# Antibody mutations against a DUF3717 domain protein

The target is a DUF3717 domain-containing protein from Pseudomonadota, possibly one domain of a longer chain. Its site is a largely helical surface bordered by loops.

Target sequence: MNETVYSIEKIERAVNYWRGVEGPHDGVSLGETASRLANVYGNMIFTHEAVIAARDLDQALIGKIELAIKQQSLPLL

Starting antibody Fv: VH: QVQLQQSGDDLVKPGASVKLSCKASGYDIIFSLMDWIKQRPGQGLEWIGRIFPLLNETYYNEIFKGKATLTVDISSSTAYIQLSSLSSEDSAVYFCARAKPPGPYLDYWGQGTSVTVSS VL: DIQMTQSPASLSASVGETVTITCRTSGDIKGYLAWYQQKQGKSPQLLVYNANTLADGVPSRFSGSGSVTQYTLKISSLQPEDFGNYYCQHYGLTLSTFGGGTKVEIK

Folding the sequences together gives this model.
């Protein structure tokens, strides 16, 4: 069984991307996508997991992670 | 370079409060945890608690609940510990240390701040 | 909560000797244990994490081992800069505990 996995570093980058996209908030609040990814990140720390399998995430969240990775990788033309 | 720079030493009166600072540089403070550790003269290390800014959560050693309050100012990259109702038992060196995900072991330590509660 | 018993409390050794320090836990901590070195008047420094992983820049004469409830730090061929205090730490997200410490002195 081939499984896509995300490192905790990739989840961190995705949180940071959606934090920026969802805009600044007063104080420390996160928008919806950043907040969901922050909970994934926190749970990985709680369980001492350096990676998470994509099968353990819902499809909508996988799409948000993949978009964040792709947008951070695109060259400027 | 990751660096934790702590505020200068304090001499304080019994019953007062003190607020110590720990300025982080070289990384984004929101994505790491920050621990505070007490060391009395000639004694070992005692874990006070931890703040996790990303989730806005704090965790305390039970014996420091009511004594210590941990906060963070993300915009200035500075963590704080406030110690209340000071007594001679609070005279110690206080360290901040970064807890590195995913296992929160302490990879970088501040230089420590000495608090002396005068008689 | 996990109780940590570190032994010995102190030891004396000569340069070139091999020493071991033990940390025993009241329950299975699954290898979530670190070792720190603290020299007089200085901040602690990470030596080992996850029981047996050497931190960057730490000399290979340091090694960690153990599992479940018993963990060991070994210092092979002691050097003058190795004298000081050593602490084990069990870590989790919501709670962390240090051992009582071991003072390593020059004989």
């Amino acid at each position: 069984m081939n499984e896509t996995v995300y490192s905790i570093e990739k989840i961190e980058r995705a949180v940071n991307y959606w934090r920026g996209v969802e805009g600044p908030h007063d104080g420390v609040s996160l928008g919806e996508t950043a907040s969901r990814l922050a909970n994934v990140y926190g749970n990985m720390i709680f369980t001492h997991e350096a990676v998470i399998a994509a099968r353990d995430l819902d499809q909508a969240l996988i799409g948000k992670i993949e978009l964040a990775i792709k947008q951070q990788s695109l060259p400027l033309l | 370079q990751v660096q934790l720079q702590q505020s200068g030493d304090d001499l304080v009166k019994p019953g007062a409060s003190v607020k110590l600072s720990c300025k982080a540089s070289g990384y984004d403070i929101i994505f790491s945890l920050m621990d505070w550790i007490k060391q009395r003269p000639g004694q070992g290390l005692e874990w006070i608690g931890r703040i996790f800014p990303l989730l806005n959560e704090t965790y305390y050693n039970e014996i420091f609940k009511g004594k210590a309050t941990l906060t963070v100012d993300i915009s200035s990259s500075t963590a704080y510990i406030q110690l209340s109702s000071l007594s001679s038992e609070d005279s110690a060196v206080y360290f901040c240390a970064r807890a590195k995900p995913p296992g929160p072991y302490l990879d970088y330590w501040g230089q420590g701040t000495s608090v002396t509660v005068s008689s | 909560d996990i109780q940590m018993t570190q032994s010995p409390a102190s030891l004396s050794a000569s340069v070139g000797e091999t020493v071991t320090i033990t940390c025993r836990t009241s329950g299975d901590i699954k290898g979530y244990l670190a070792w720190y070195q603290q020299k007089q008047g200085k901040s602690p420094q990470l030596l080992v994490y996850n029981a047996n992983t050497l931190a960057d820049g730490v000399p290979s004469r340091f090694s960690g081992s153990g599992s479940v409830t018993q963990y060991t730090l070994k210092i092979s061929s002691l050097q003058p800069e190795d004298f000081g205090n050593y602490y084990c730490q069990h870590y989790g997200l919501t709670l962390s505990t240090f051992g009582g410490g071991t003072k390593v002195e020059i004989k």

Antibody residues are labelled heavy or light and numbered sequentially along each chain. Structures and outcomes were computed, with each mutation judged from a predicted interface and nothing measured. Each round began from the best design so far, the parent.

## The helical face and its edges

Round 1 changed heavy Leu54 to Arg in CDR-H2, and the design ranked lower. Leucine had rested against target Ala38 and Tyr41, whereas the variant could not be placed reliably. A long, charged side chain probably suited this nonpolar patch poorly.

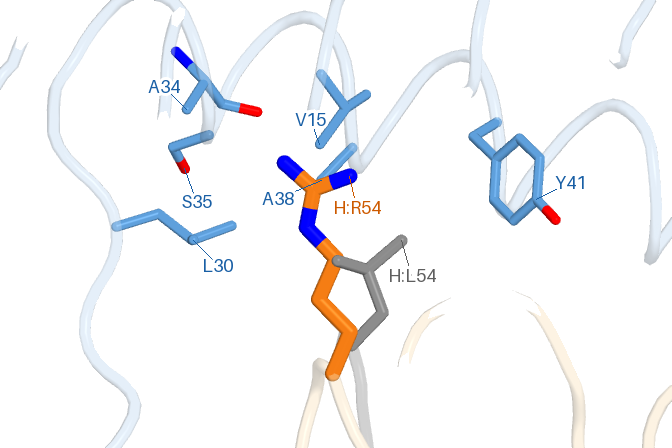
Heavy Leu54 to Arg, laid onto the parent's pose near target Ala38 and Tyr41, with the old side chain gray, the new one orange and target residues blue. These views use one predicted model apiece and draw its polar contacts as dashes; only those that persist from model to model count as bonds in the text.

Round 2 combined heavy Asn56 to Phe (CDR-H2), heavy Pro102 to Leu (CDR-H3) and light Tyr91 to Arg (CDR-L3), leaving predicted affinity essentially unchanged. The phenylalanine reached target Val28, and the leucine kept target Ile8 and Ala50 while exchanging Glu49 for His48. The arginine gave up tyrosine's contact with target His48, so gains and losses may have cancelled.

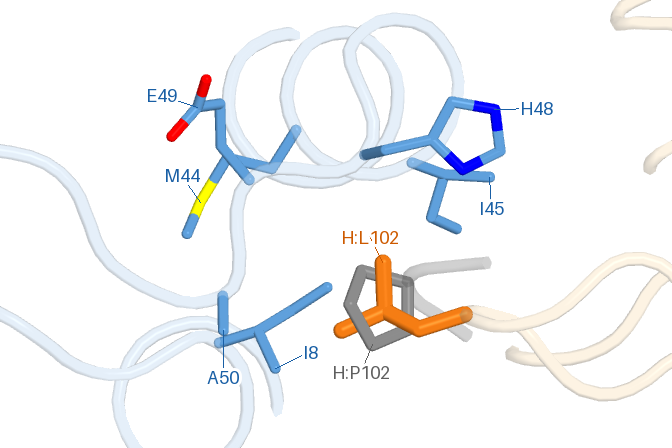
Heavy Pro102 to Leu beside target Ile8, His48, Glu49 and Ala50.

In round 3, heavy Ile30 to Tyr in CDR-H1 ranked higher and became the parent. Isoleucine had touched target Arg19, and the larger ring also reached target Leu30, plausibly burying more nonpolar surface.

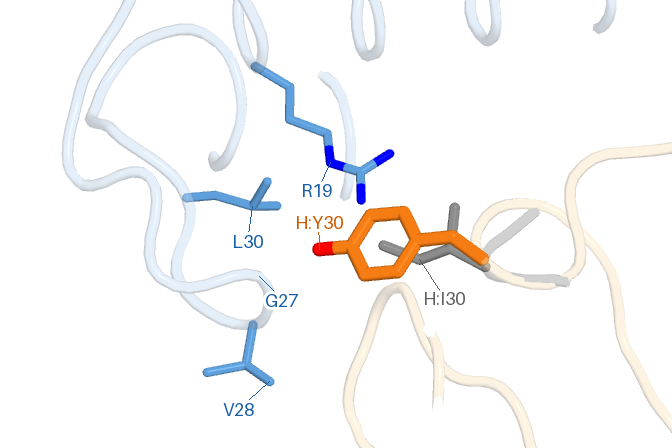
Heavy Ile30 to Tyr near target Arg19 and Leu30.

## CDR3 loops around target Ile45, Phe46 and His48

Round 4 made heavy Tyr30 to Ile, heavy Pro104 to Leu (CDR-H3) and light Gly92 to Leu (CDR-L3). Predicted affinity rose, and all three were kept. The reversion surrendered target Leu30, but heavy Leu104 settled against target Ile45 and Phe46 where proline had only grazed the surface. Light Leu92 gained a backbone hydrogen bond to target His48, and heavy Leu33 and Phe52 also met target Phe46. Fuller packing there may have outweighed losing the tyrosine.

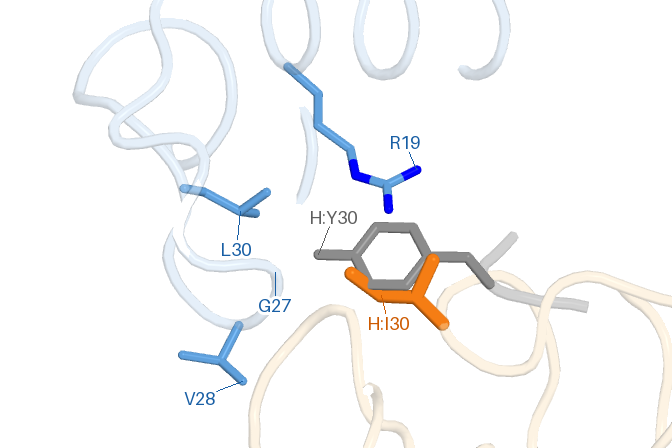
Heavy Tyr30 to Ile near target Arg19 and Leu30.

Round 5 brought heavy Pro101 to Val (CDR-H3) with light Leu93 to Tyr and light Thr94 to Asp (CDR-L3). The set was predicted to stabilize the complex and was carried forward. Heavy 101 stayed on target Ile45 and light 94 on target Phe46, while light 93 remained marginal. Elsewhere, heavy Phe31 regained target Tyr41 and heavy Leu104 reached target His48, suggesting an indirect benefit.

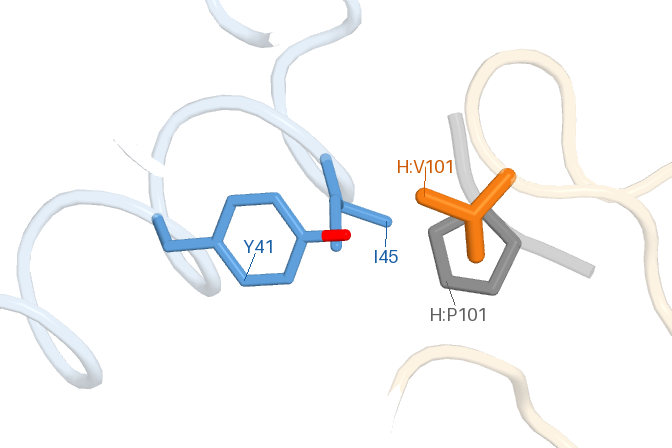
Heavy Pro101 to Val beside target Tyr41 and Ile45.

## CDR-H2 and CDR-L3

Round 6 tried heavy Leu54 to Phe and heavy Leu55 to Phe in CDR-H2, and predicted affinity fell sharply. Both rings kept target Ala38, but heavy 54 lost target Tyr41, and heavy Phe31 lost target Val15 and Tyr41. The extra bulk may have pushed neighbouring CDR-H1 out of place.

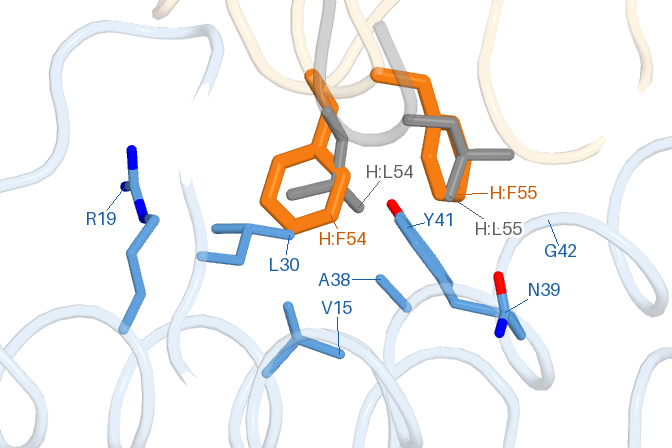
Heavy Leu54 to Phe and heavy Leu55 to Phe around target Val15, Ala38 and Tyr41.

With heavy Arg50 to Tyr (CDR-H2), light Tyr91 to Arg and light Tyr93 to Asp, round 7 ranked lower. Heavy Tyr50 leaned on target Phe46, which arginine had only brushed, but heavy Tyr59 lost that contact. Light Asp93 found no lasting partner. Light Arg91 kept the backbone hydrogen bond to target His48 without tyrosine's packing.

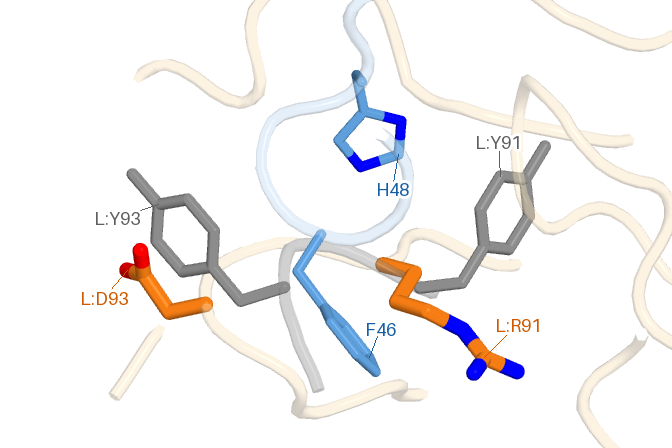
Light Tyr91 to Arg and light Tyr93 to Asp near target Phe46 and His48.

Round 8 tested light Tyr91 to Leu alone, which was predicted to destabilize the complex. Again the backbone bond to target His48 survived while the packing disappeared, and heavy Leu104 and light Asp94 lost target Phe46. A flat ring probably fitted this histidine better, although round 2 had absorbed its loss alongside other mutations.

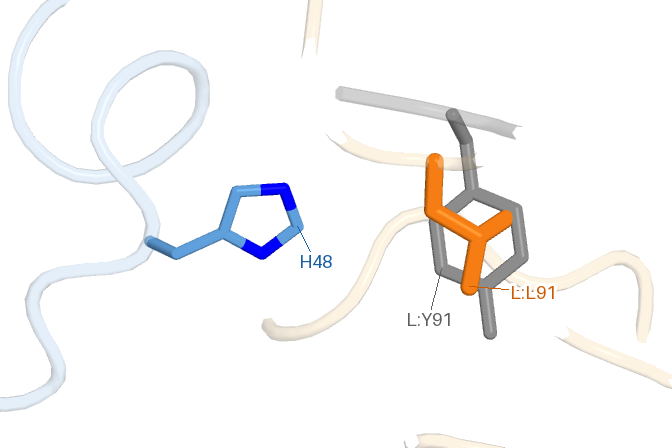
Light Tyr91 to Leu beside target His48.

## The aromatic contacts

Round 9 paired heavy Phe52 to Tyr (CDR-H2) with light Tyr32 to Phe (CDR-L1) and ranked far lower. The antibody shifted, taking heavy 52 from target Tyr41, Ile45 and Phe46 over to Val5. Light 32 kept target His48 and added Ile45, Glu49 and Ala50. Burying a new hydroxyl at heavy 52 may have been costly, though this pair could not establish that.

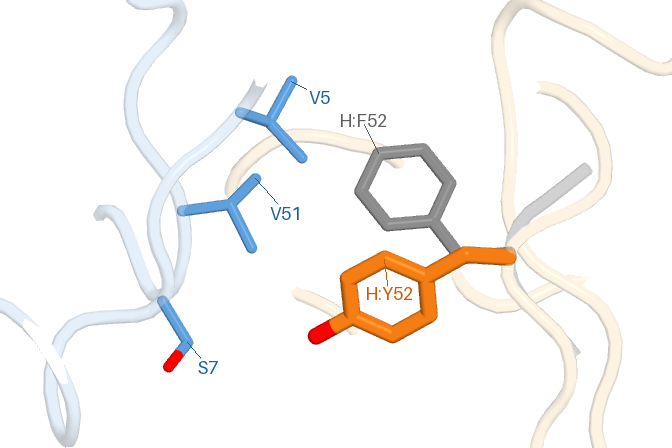
Heavy Phe52 to Tyr near target Val5, with the parent laid onto the new pose.

Round 10 introduced heavy Leu55 to Trp, heavy Tyr59 to Ala (CDR-H2) and heavy Gly103 to Ser (CDR-H3), with a steep drop in predicted affinity. Tryptophan traded target Ala38 for Gly42, and serine gained a backbone hydrogen bond to target His48. Alanine no longer reached target Phe46, and heavy Leu33, Phe52 and Leu104 lost it too. Uncovering that ring probably cost more than the bond repaid.

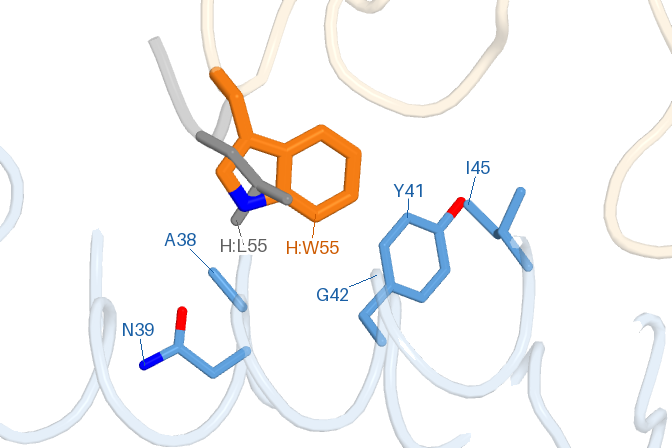
Heavy Leu55 to Trp near target Ala38 and Gly42.

Round 11, comprising heavy Phe31 to Leu (CDR-H1), heavy Tyr59 to Arg and heavy Val101 to Asn, ranked much lower. Phenylalanine had lain across target Glu12, Val15, Asn16 and Tyr41, a surface that leucine only skimmed. Arginine let go of target Phe46. Asparagine kept target Ile45 and hydrogen-bonded to Tyr41, apparently too little to offset losing both rings.

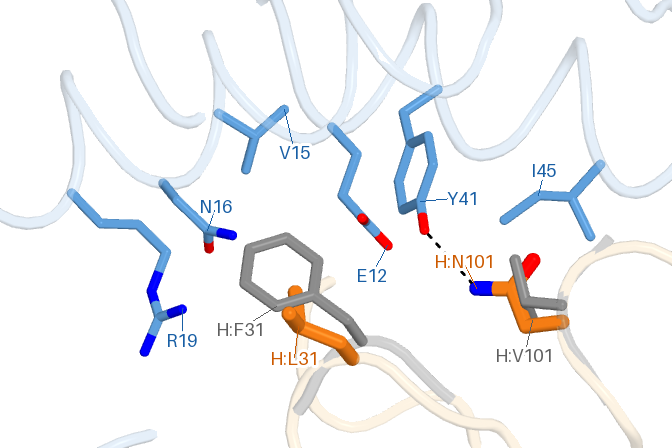
Heavy Phe31 to Leu and heavy Val101 to Asn near target Glu12, Val15, Asn16, Tyr41 and Ile45.

In round 12, heavy Leu54 to Phe, heavy Leu104 to Phe and light Tyr32 to Pro were predicted to destabilize the complex severely. The leucines had covered both ends of the site, and the tyrosine had touched target His48. No trustworthy pose emerged, so the contacts could not identify a cause.

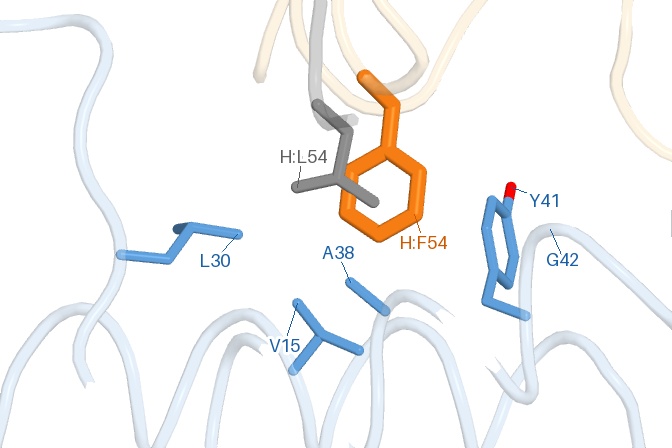
Heavy Leu54 to Phe with target Val15, Leu30, Ala38 and Tyr41.

## Around target Tyr41

Round 13 joined heavy Val101 to Thr with light Tyr32 to Phe. The pair ranked higher and became the parent. Threonine, shaped much like valine, kept target Ile45 and added a hydrogen bond to Tyr41, a plausible source of the gain. Light Phe32 still met target His48, and its acceptance here pointed suspicion for round 9 toward heavy Tyr52.

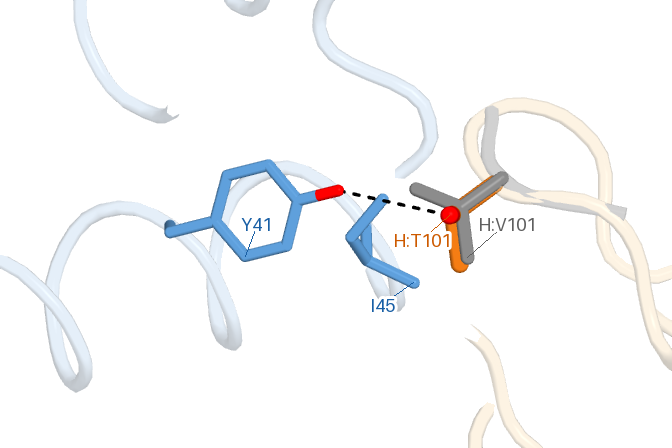
Heavy Val101 to Thr beside target Tyr41 and Ile45.

Round 14 made heavy Leu33 to Phe (CDR-H1), heavy Phe52 to Tyr and light Phe32 to Lys, and predicted affinity fell greatly. Both heavy residues had contacted target Phe46, and the light one target His48. Crowding or added polarity could have been responsible, but the pose was too uncertain to tell.

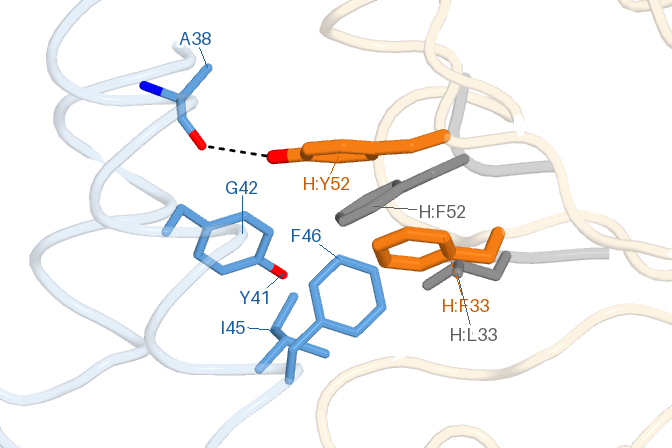
Heavy Phe52 to Tyr and heavy Leu33 to Phe with target Tyr41, Ile45 and Phe46.

Heavy Leu55 to Val and heavy Thr101 to Ile, in round 15, ranked far below the parent. Valine kept target Ala38 and isoleucine kept target Ile45, but the hydrogen bond to target Tyr41 vanished. Heavy Phe31 also lost target Val15 and Tyr41, suggesting a wider loosening.

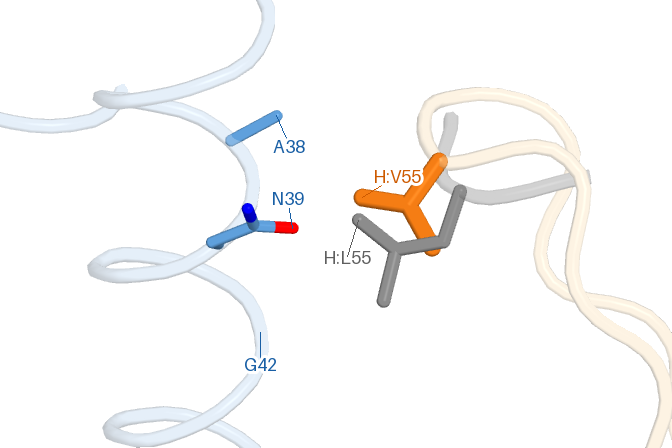
Heavy Leu55 to Val near target Ala38, Asn39 and Gly42.

## What this target wants

The round 13 design was best overall, ranking far above the start. It carried heavy Thr101 and Leu104 with light Phe32, Leu92, Tyr93 and Asp94.

Final sequence: VH: QVQLQQSGDDLVKPGASVKLSCKASGYDIIFSLMDWIKQRPGQGLEWIGRIFPLLNETYYNEIFKGKATLTVDISSSTAYIQLSSLSSEDSAVYFCARAKTPGLYLDYWGQGTSVTVSS VL: DIQMTQSPASLSASVGETVTITCRTSGDIKGFLAWYQQKQGKSPQLLVYNANTLADGVPSRFSGSGSVTQYTLKISSLQPEDFGNYYCQHYLYDLSTFGGGTKVEIK

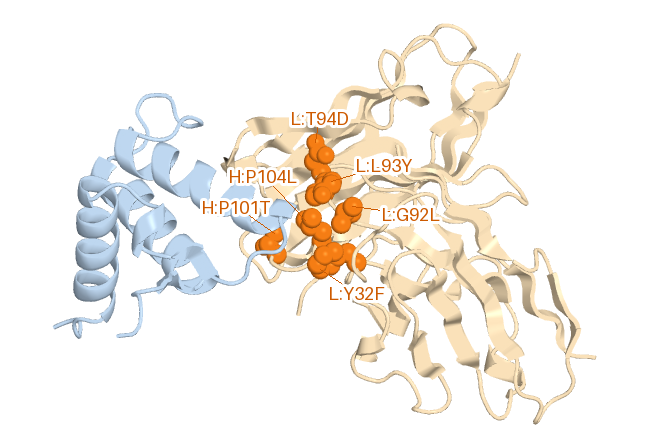
The final complex, target pale blue and antibody pale orange, with side chains that differ from the start as orange spheres.

On the helical face, the predictions favored phenylalanine at heavy 31 across target Val15 and Tyr41, and leucines at heavy 54 and 55 against target Ala38. Heavy 101 did best as threonine, small enough to sit on target Ile45 while hydrogen-bonding to Tyr41.

They also favored surrounding target Phe46 with heavy Leu33, Phe52, Tyr59 and Leu104. Target His48 was best met by rings at light 32 and 91, plus backbone hydrogen bonds from CDR-L3.

The predictions argued against arginine at heavy 54 and leucine at light 91, each tested alone. Evidence from combined mutations also discouraged bulky rings at heavy 54 and 55, tyrosine at heavy 52, and removing the rings at heavy 31 and 59, even when another mutation supplied a new hydrogen bond.